# Mutating a minibinder against a thioredoxin domain-containing protein

The target was a thioredoxin domain-containing protein from unclassified Acidobacteriota.

Target sequence: MAAGEIGSRLPDFSVNDLRGNALSSANFRGKVVLIDFWATWCQPCKKEMPGYQKLADTYGPRGLVVIGFKFDNMPDTEDPLQFAKSIGVHYPLAVATEDVRQRFGGIEGLPTTMIYDRDGILRTKVIGFEYAEKIEQALKPLL

Starting binder: SYEVVARYDRDRWRAEVEGPDDPRVLRARVSVQARPLPRGRYRLYLAIEFDYRDGGWVVLPRIVDARPDDDVVVRLP

Computed backbone of the complex, before any changes:
Amino acid sequence: MAAGEIGSRLPDFSVNDLRGNALSSANFRGKVVLIDFWATWCQPCKKEMPGYQKLADTYGPRGLVVIGFKFDNMPDTEDPLQFAKSIGVHYPLAVATEDVRQRFGGIEGLPTTMIYDRDGILRTKVIGFEYAEKIEQALKPLL
Amino acid sequence: SYEVVARYDRDRWRAEVEGPDDPRVLRARVSVQARPLPRGRYRLYLAIEFDYRDGGWVVLPRIVDARPDDDVVVRLP
């Protein structure tokens, strides 16, 4: 199963998030993992991410992990942490280097949302803006 | 060797589509309405927003080396 296709596994990664904390895929065994690819120059990302923070708040106790990977292919239009603060987002944010993007099968456009089940299997991939309510419908059966 | 010499939002860009029969190809002439750039080659960092055909509102990143009056051609996936 090729990376980034439905049925593929959550790739291995070990990075530091933007706040300096370790973020390793190994720590998410048994969790439902929502990966969101974003950028400071991505307006639909900015509109989508507050809803994902609400999902993190609501379903974190039930085993949801939300992680944002920020593209590094073009210069930031603002400080990434100030961007997150301005929209109330405090779930882990890390850099999607070229290596990270390739481990996820290559990411063509933003935002891209990927939901992995508790066995680390990709069950949902959404390219483009989506309302959190629809994402919630996809992730609740996996909890 | 990249240098940011100008930063523009989408309200300052004008794009004219050439060949409207192929929705997978966007050709645009990039112009700056507020302040012209000096002659020379520039690296453009483009965040192209559109409604993706089977998806929602999406942004594609593109990096293009161009002169101020060059047409910029972008292929959509």

All structures and outcomes below were computed from models of the binding interface, not measured.

## Step 1: R24D and A28V

The binder mutations R24D and A28V brought a large predicted regression from the starting design, which remained the current lead. Neither R24, in a loop, nor A28, on strand 3, had steadily touched the target, yet the variant could not be placed with confidence. The contacts did not explain this.

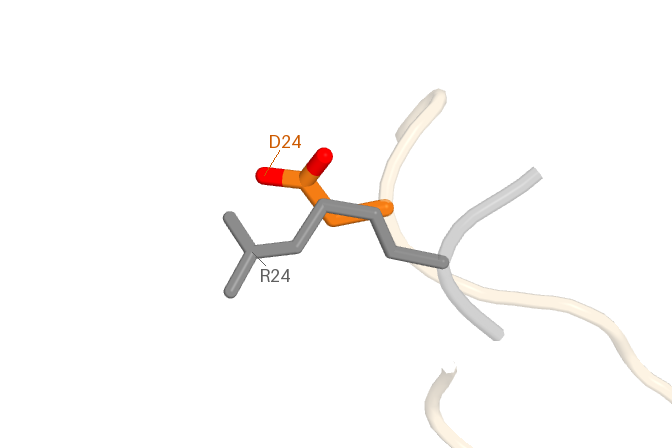
R24D laid onto the earlier pose, with the old side chain gray and the new one orange; target residues, blue in close-ups, are too distant to appear. Throughout, dashed lines are the polar contacts of just the one model drawn; a bond that most other predictions lack is treated as absent in the text.

## Step 2: V4A and L46K

With V4A and L46K, the modelled grip on the target tightened greatly, and this variant became the current lead. Binder position 4, on strand 1, made no steady contact in either form, while position 46, on strand 5, still only grazed target M74.

The changes lay elsewhere. Binder Q33 gained a hydrogen bond to the backbone of target P75, binder R35 settled against that same proline, and binder I63 met target N73, although binder P61 lost target M74. The benefit was probably indirect and could not be assigned to either mutation.

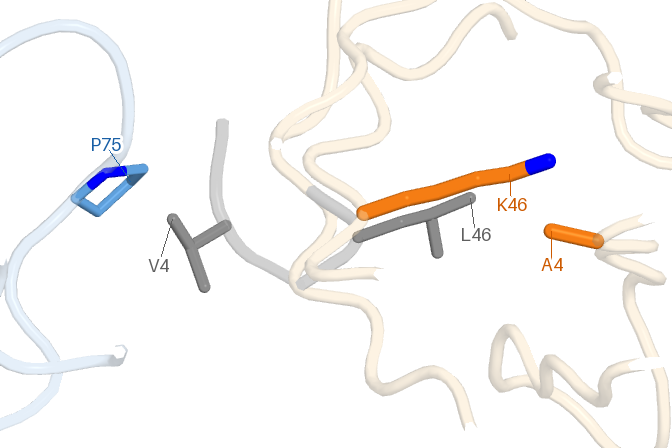
L46K and V4A, with target P75.

## Step 3: Q33R and V58Y

Against the current lead, Q33R with V58Y was predicted to bind far more weakly and was dropped. Binder Q33 had packed against and hydrogen-bonded to target P75, and binder V58, on strand 6, had rested on target G109 and G128. No reliable pose emerged. Glycines allow a close approach to the backbone, which may suit valine better than a bulky ring.

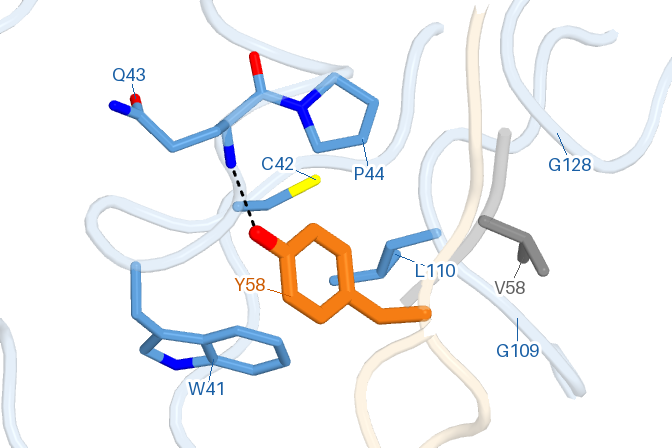
V58Y, with target residues including P44, G109, L110 and G128.

## Step 4: Y45N and L60N

Y45N with L60N was a steep computed regression, leaving the current lead in place. Binder Y45, on strand 5, had covered target M74 and P75, whereas binder L60 had only brushed target E108 and G109. The variant had no dependable pose. Asparagine offers little nonpolar surface and is a poor strand former, so either packing or folding may have suffered.

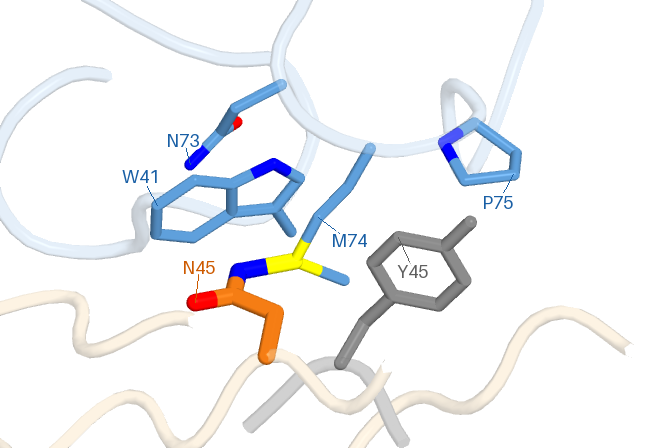
Y45N, with target W41, N73, M74 and P75.

## Step 5: R35F and R62A

The predicted grip of the R35F and R62A variant loosened sharply, and it was set aside. Binder R35, on strand 4, had leaned on target P75, and binder R62 had lightly touched target M74 and E108. Losing a positive charge near that glutamate may have mattered, but the new complex was too uncertain to tell.

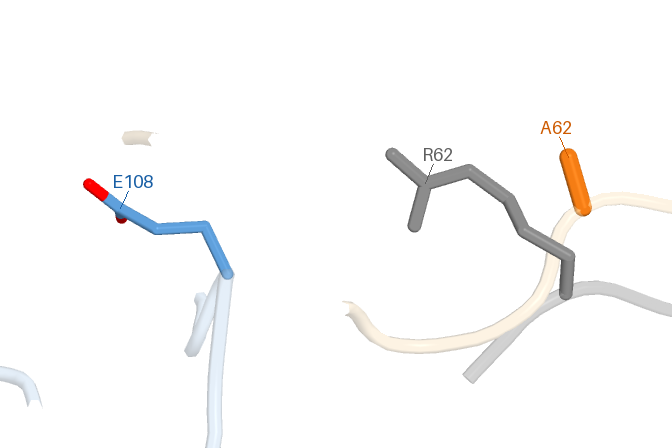
R62A, with target E108.

## Step 6: W57H and L60K

W57H with L60K was modelled as far weaker than the current lead and was discarded. Binder W57 had spread across target Q43, P44, K47 and F129, sharing a backbone hydrogen bond with the last, while binder L60 had been peripheral. No convincing pose remained. The smaller, more polar histidine probably could not cover the same patch, though the lysine may also have contributed.

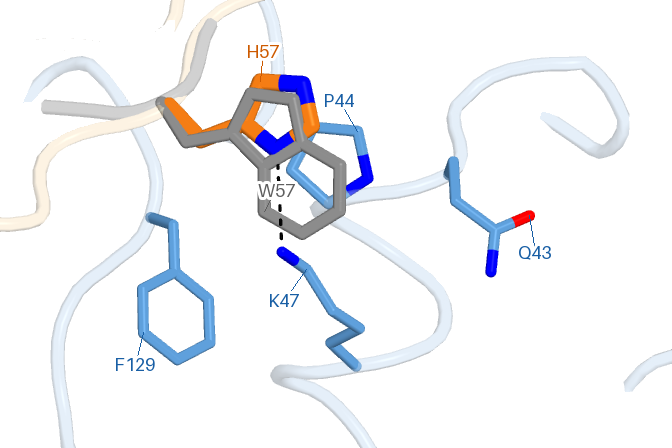
W57H, with target Q43, P44, K47 and F129.

## Step 7: K46L and A47P

K46L with A47P gave a predicted improvement and became the current lead. The restored binder L46 grazed target M74, as lysine had. Binder A47 had contacted target W41 alone, but proline reached both W41 and M74. Binder P61 also regained target M74, while binder I63 lost it. The compact proline ring plausibly bridged two hydrophobic side chains, although its effect was not isolated.

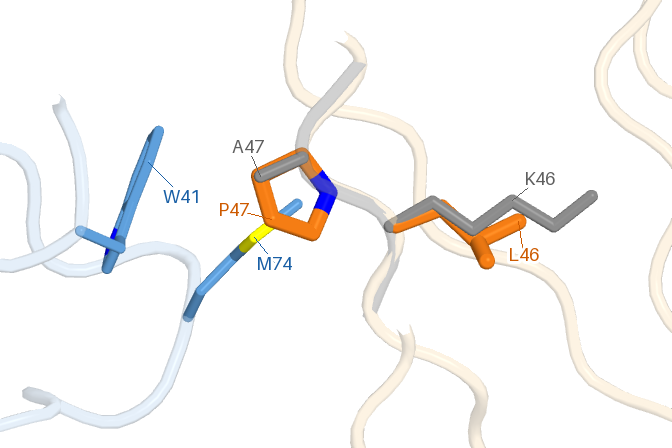
A47P and K46L, with target W41 and M74.

## Step 8: Y45A and V58M

With Y45A and V58M, the computed grip slackened greatly, so neither was kept. Alanine at binder position 45 held target M74 but lost P75. Methionine at 58 exchanged packing on target G109 and G128 for glancing contacts with target P44, L110, I127 and G128. Binder R35 also lost target P75, and binder I63 moved from target N73 to M74. Two patches thus appeared to erode together.

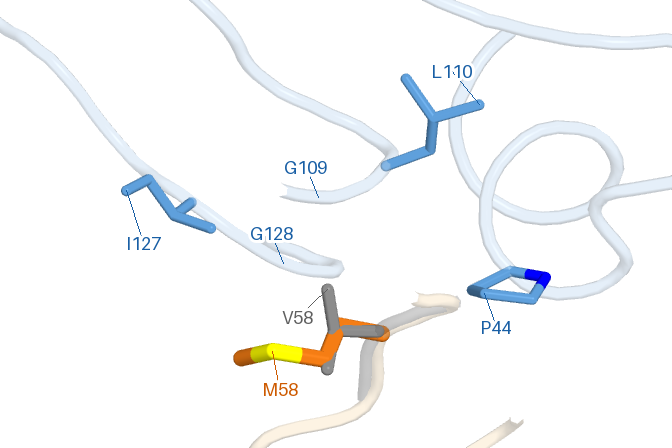
V58M, with target P44, G109, L110, I127 and G128.

## Step 9: R35K and L46D

Beside the current lead, R35K with L46D was far weaker in prediction and was rejected. Binder R35 had rested on target P75 and binder L46 had skimmed target M74, but neither replacement made steady contact. Binder P61 lost target M74 as well. Positive charge alone apparently did not preserve the contact at 35, and aspartate may have unsettled strand 5.

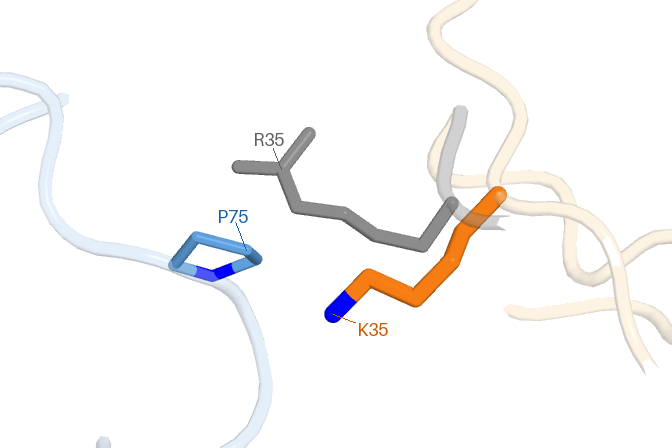
R35K, with target P75.

## Step 10: A4V and D51T

A4V with D51T was a computed improvement on the current lead, and both were carried forward. Neither binder position touched the target steadily before or after, so the contacts offered no explanation. Valine and threonine are β-branched residues that favor strands, and they may have steadied strands 1 and 5.

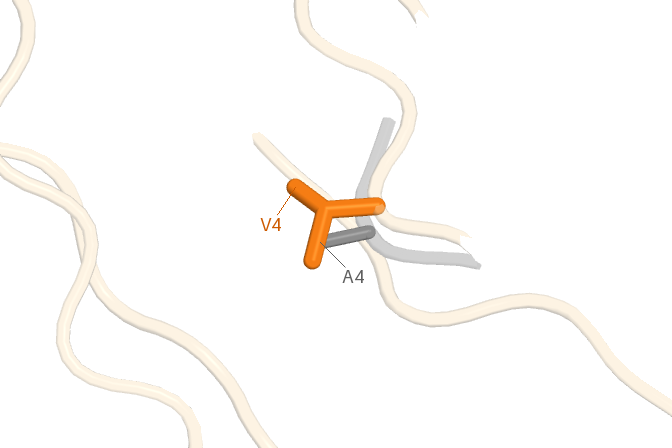
A4V, with no target residue near enough to be drawn.

## Step 11: P47D and P61A

The modelled grip of the P47D and P61A variant loosened drastically, and the current lead stood. Both binder prolines had nestled against target W41 and M74, and without them no trustworthy pose was found. Placing a charge beside this hydrophobic pair while trimming a second contact was probably costly.

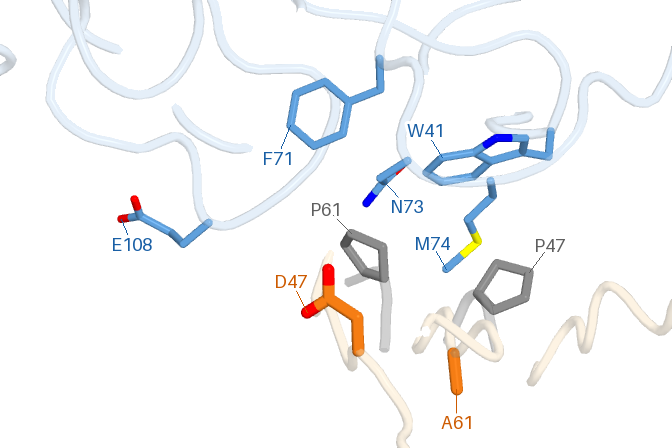
P61A and P47D laid onto the earlier pose, with target W41, F71, N73, M74 and E108.

## Step 12: R35I and V58A

R35I with V58A was predicted to be weaker than the current lead and was not retained. Isoleucine at binder position 35 lost target P75. Alanine at 58 gave up close contact with target G109 and G128, merely brushing P44, L110 and G128, so a smaller residue seemed no substitute for valine either. Binder I63 picked up target M74, evidently too little to compensate.

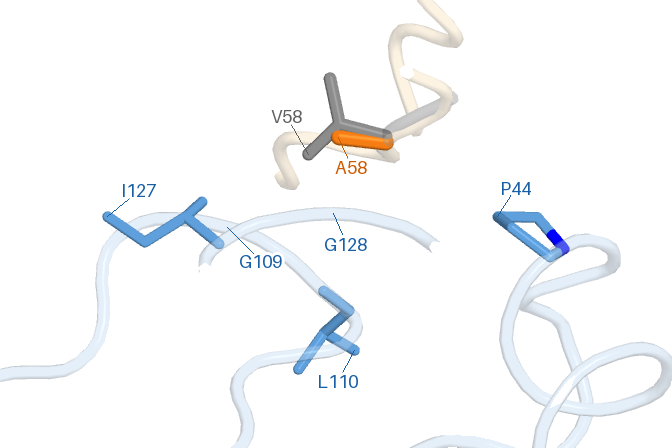
V58A, with target P44, G109, L110, I127 and G128.

## Step 13: V58Y and V59I

V58Y with V59I marked a predicted regression, and the current lead was unchanged. Like valine, binder I59 lay against target W41, C42 and P44 and formed a backbone hydrogen bond with target L110. Binder Y58, however, lost the snug fit on the two target glycines and only skimmed P44, L110 and G128. This made position 58 the likelier cause.

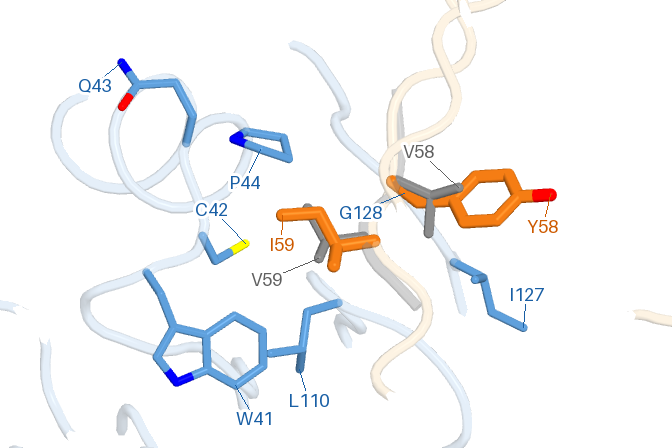
V59I and V58Y, with target residues including W41, C42, P44, L110 and G128.

## Step 14: G55V and P61Y

With G55V and P61Y, the expected grip loosened greatly, and the pair was dropped. Binder position 55, previously without steady contact, now grazed target F129 and Y131. Binder Y61 kept proline's contacts with target W41 and M74, added F71 and N73, and hydrogen-bonded to the backbone of target I107. These gains did not explain the outcome. Replacing glycine and proline, which have distinctive backbone preferences, may have strained strand 6.

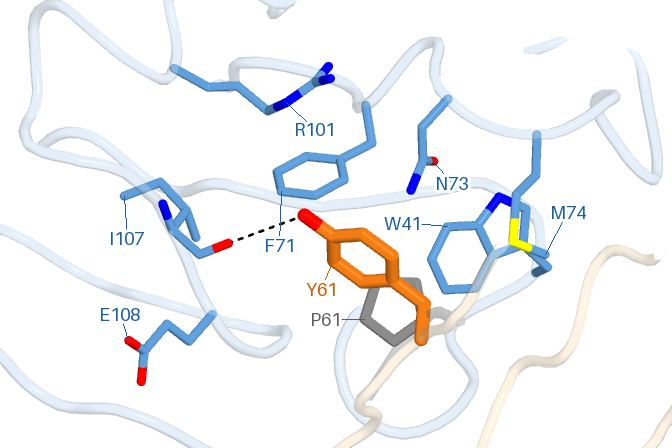
P61Y, with target residues including W41, F71, N73, M74 and I107.

## Step 15: Y45M and V58L

Compared with the current lead, Y45M with V58L was computed to bind more weakly and was set aside. Binder M45 still covered target M74 and P75. Binder L58 lost valine's packing on target G109 and G128, making only faint contact with P44, L110 and G128. Since leucine is also hydrophobic, shape appeared to matter here.

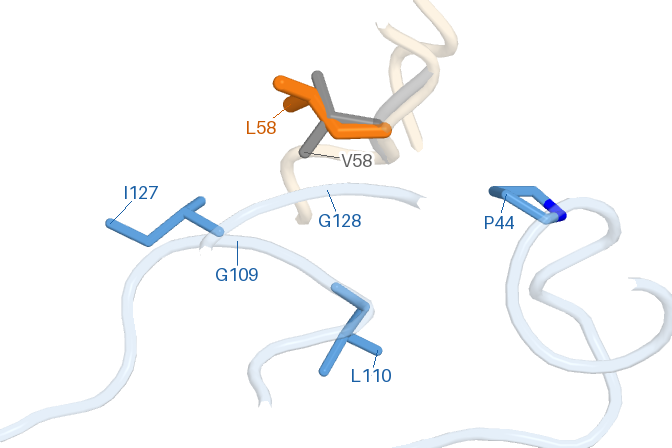
V58L, with target P44, G109, L110, I127 and G128.

## Step 16: Y45R and L60Y

Y45R with L60Y was a modelled regression and was not adopted. Binder R45 retained target M74 and P75, and binder Y60 pressed against target E108 and G109, which leucine had only brushed. However, binder R35 lost target P75 and binder V59 lost target C42. These losses may have outweighed the added packing.

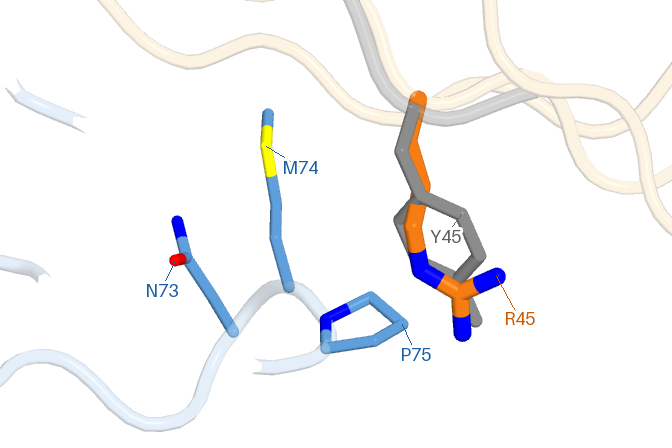
Y45R, with target N73, M74 and P75.

## Step 17: G55S and V59M

The predicted grip of the G55S and V59M variant loosened severely, so the current lead stayed. Binder G55 had made no steady contact, but binder V59 had fitted against target W41, C42 and P44 while bonding to the backbone of target L110. The variant could not be positioned reliably. The longer methionine may have disturbed this pairing, though the serine could not be excluded.

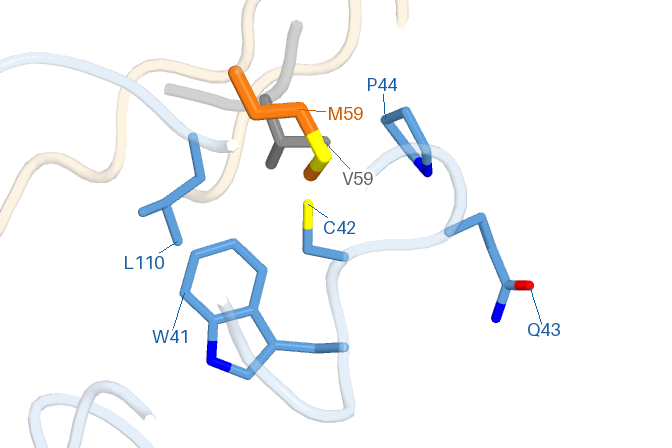
V59M, with target W41, C42, Q43, P44 and L110.

## The final design

The best design was the one from step 10: SYEVVARYDRDRWRAEVEGPDDPRVLRARVSVQARPLPRGRYRLYLPIEFTYRDGGWVVLPRIVDARPDDDVVVRLP

It had a confidently modelled interface and was predicted to bind far better than the start. Only A47P and D51T distinguished the two, because both mutations from step 2 had been reversed.

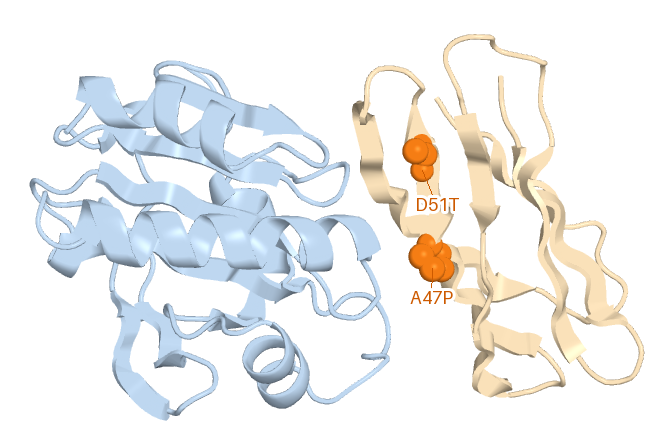
The final complex, with the target pale blue, the binder pale orange and side chains that differ from the start as orange spheres.

## What this target wants from a binder

The predictions favored a binder strand whose backbone bonded to target F129 and L110, through positions 57 and 59. Along it, they favored a broad aromatic tryptophan at 57 over target Q43, P44, K47 and F129, a compact valine at 58 against target G109 and G128, and a β-branched residue at 59 against target W41, C42 and P44.

They also favored nonpolar cover for target W41, M74 and P75, supplied by binder prolines at 47 and 61 and tyrosine at 45. Binder R35 added contact with target P75, and binder I63 with target N73. Away from the interface, strand-forming residues such as binder T51 may have helped.

The predictions disfavored variants that resized binder V58, shrank W57, lengthened V59 to methionine, put aspartate at 46 or 47, or replaced R35, Y45, G55, L60 or P61, even when contacts were added. Because mutations came in pairs, each single-position preference remained an inference.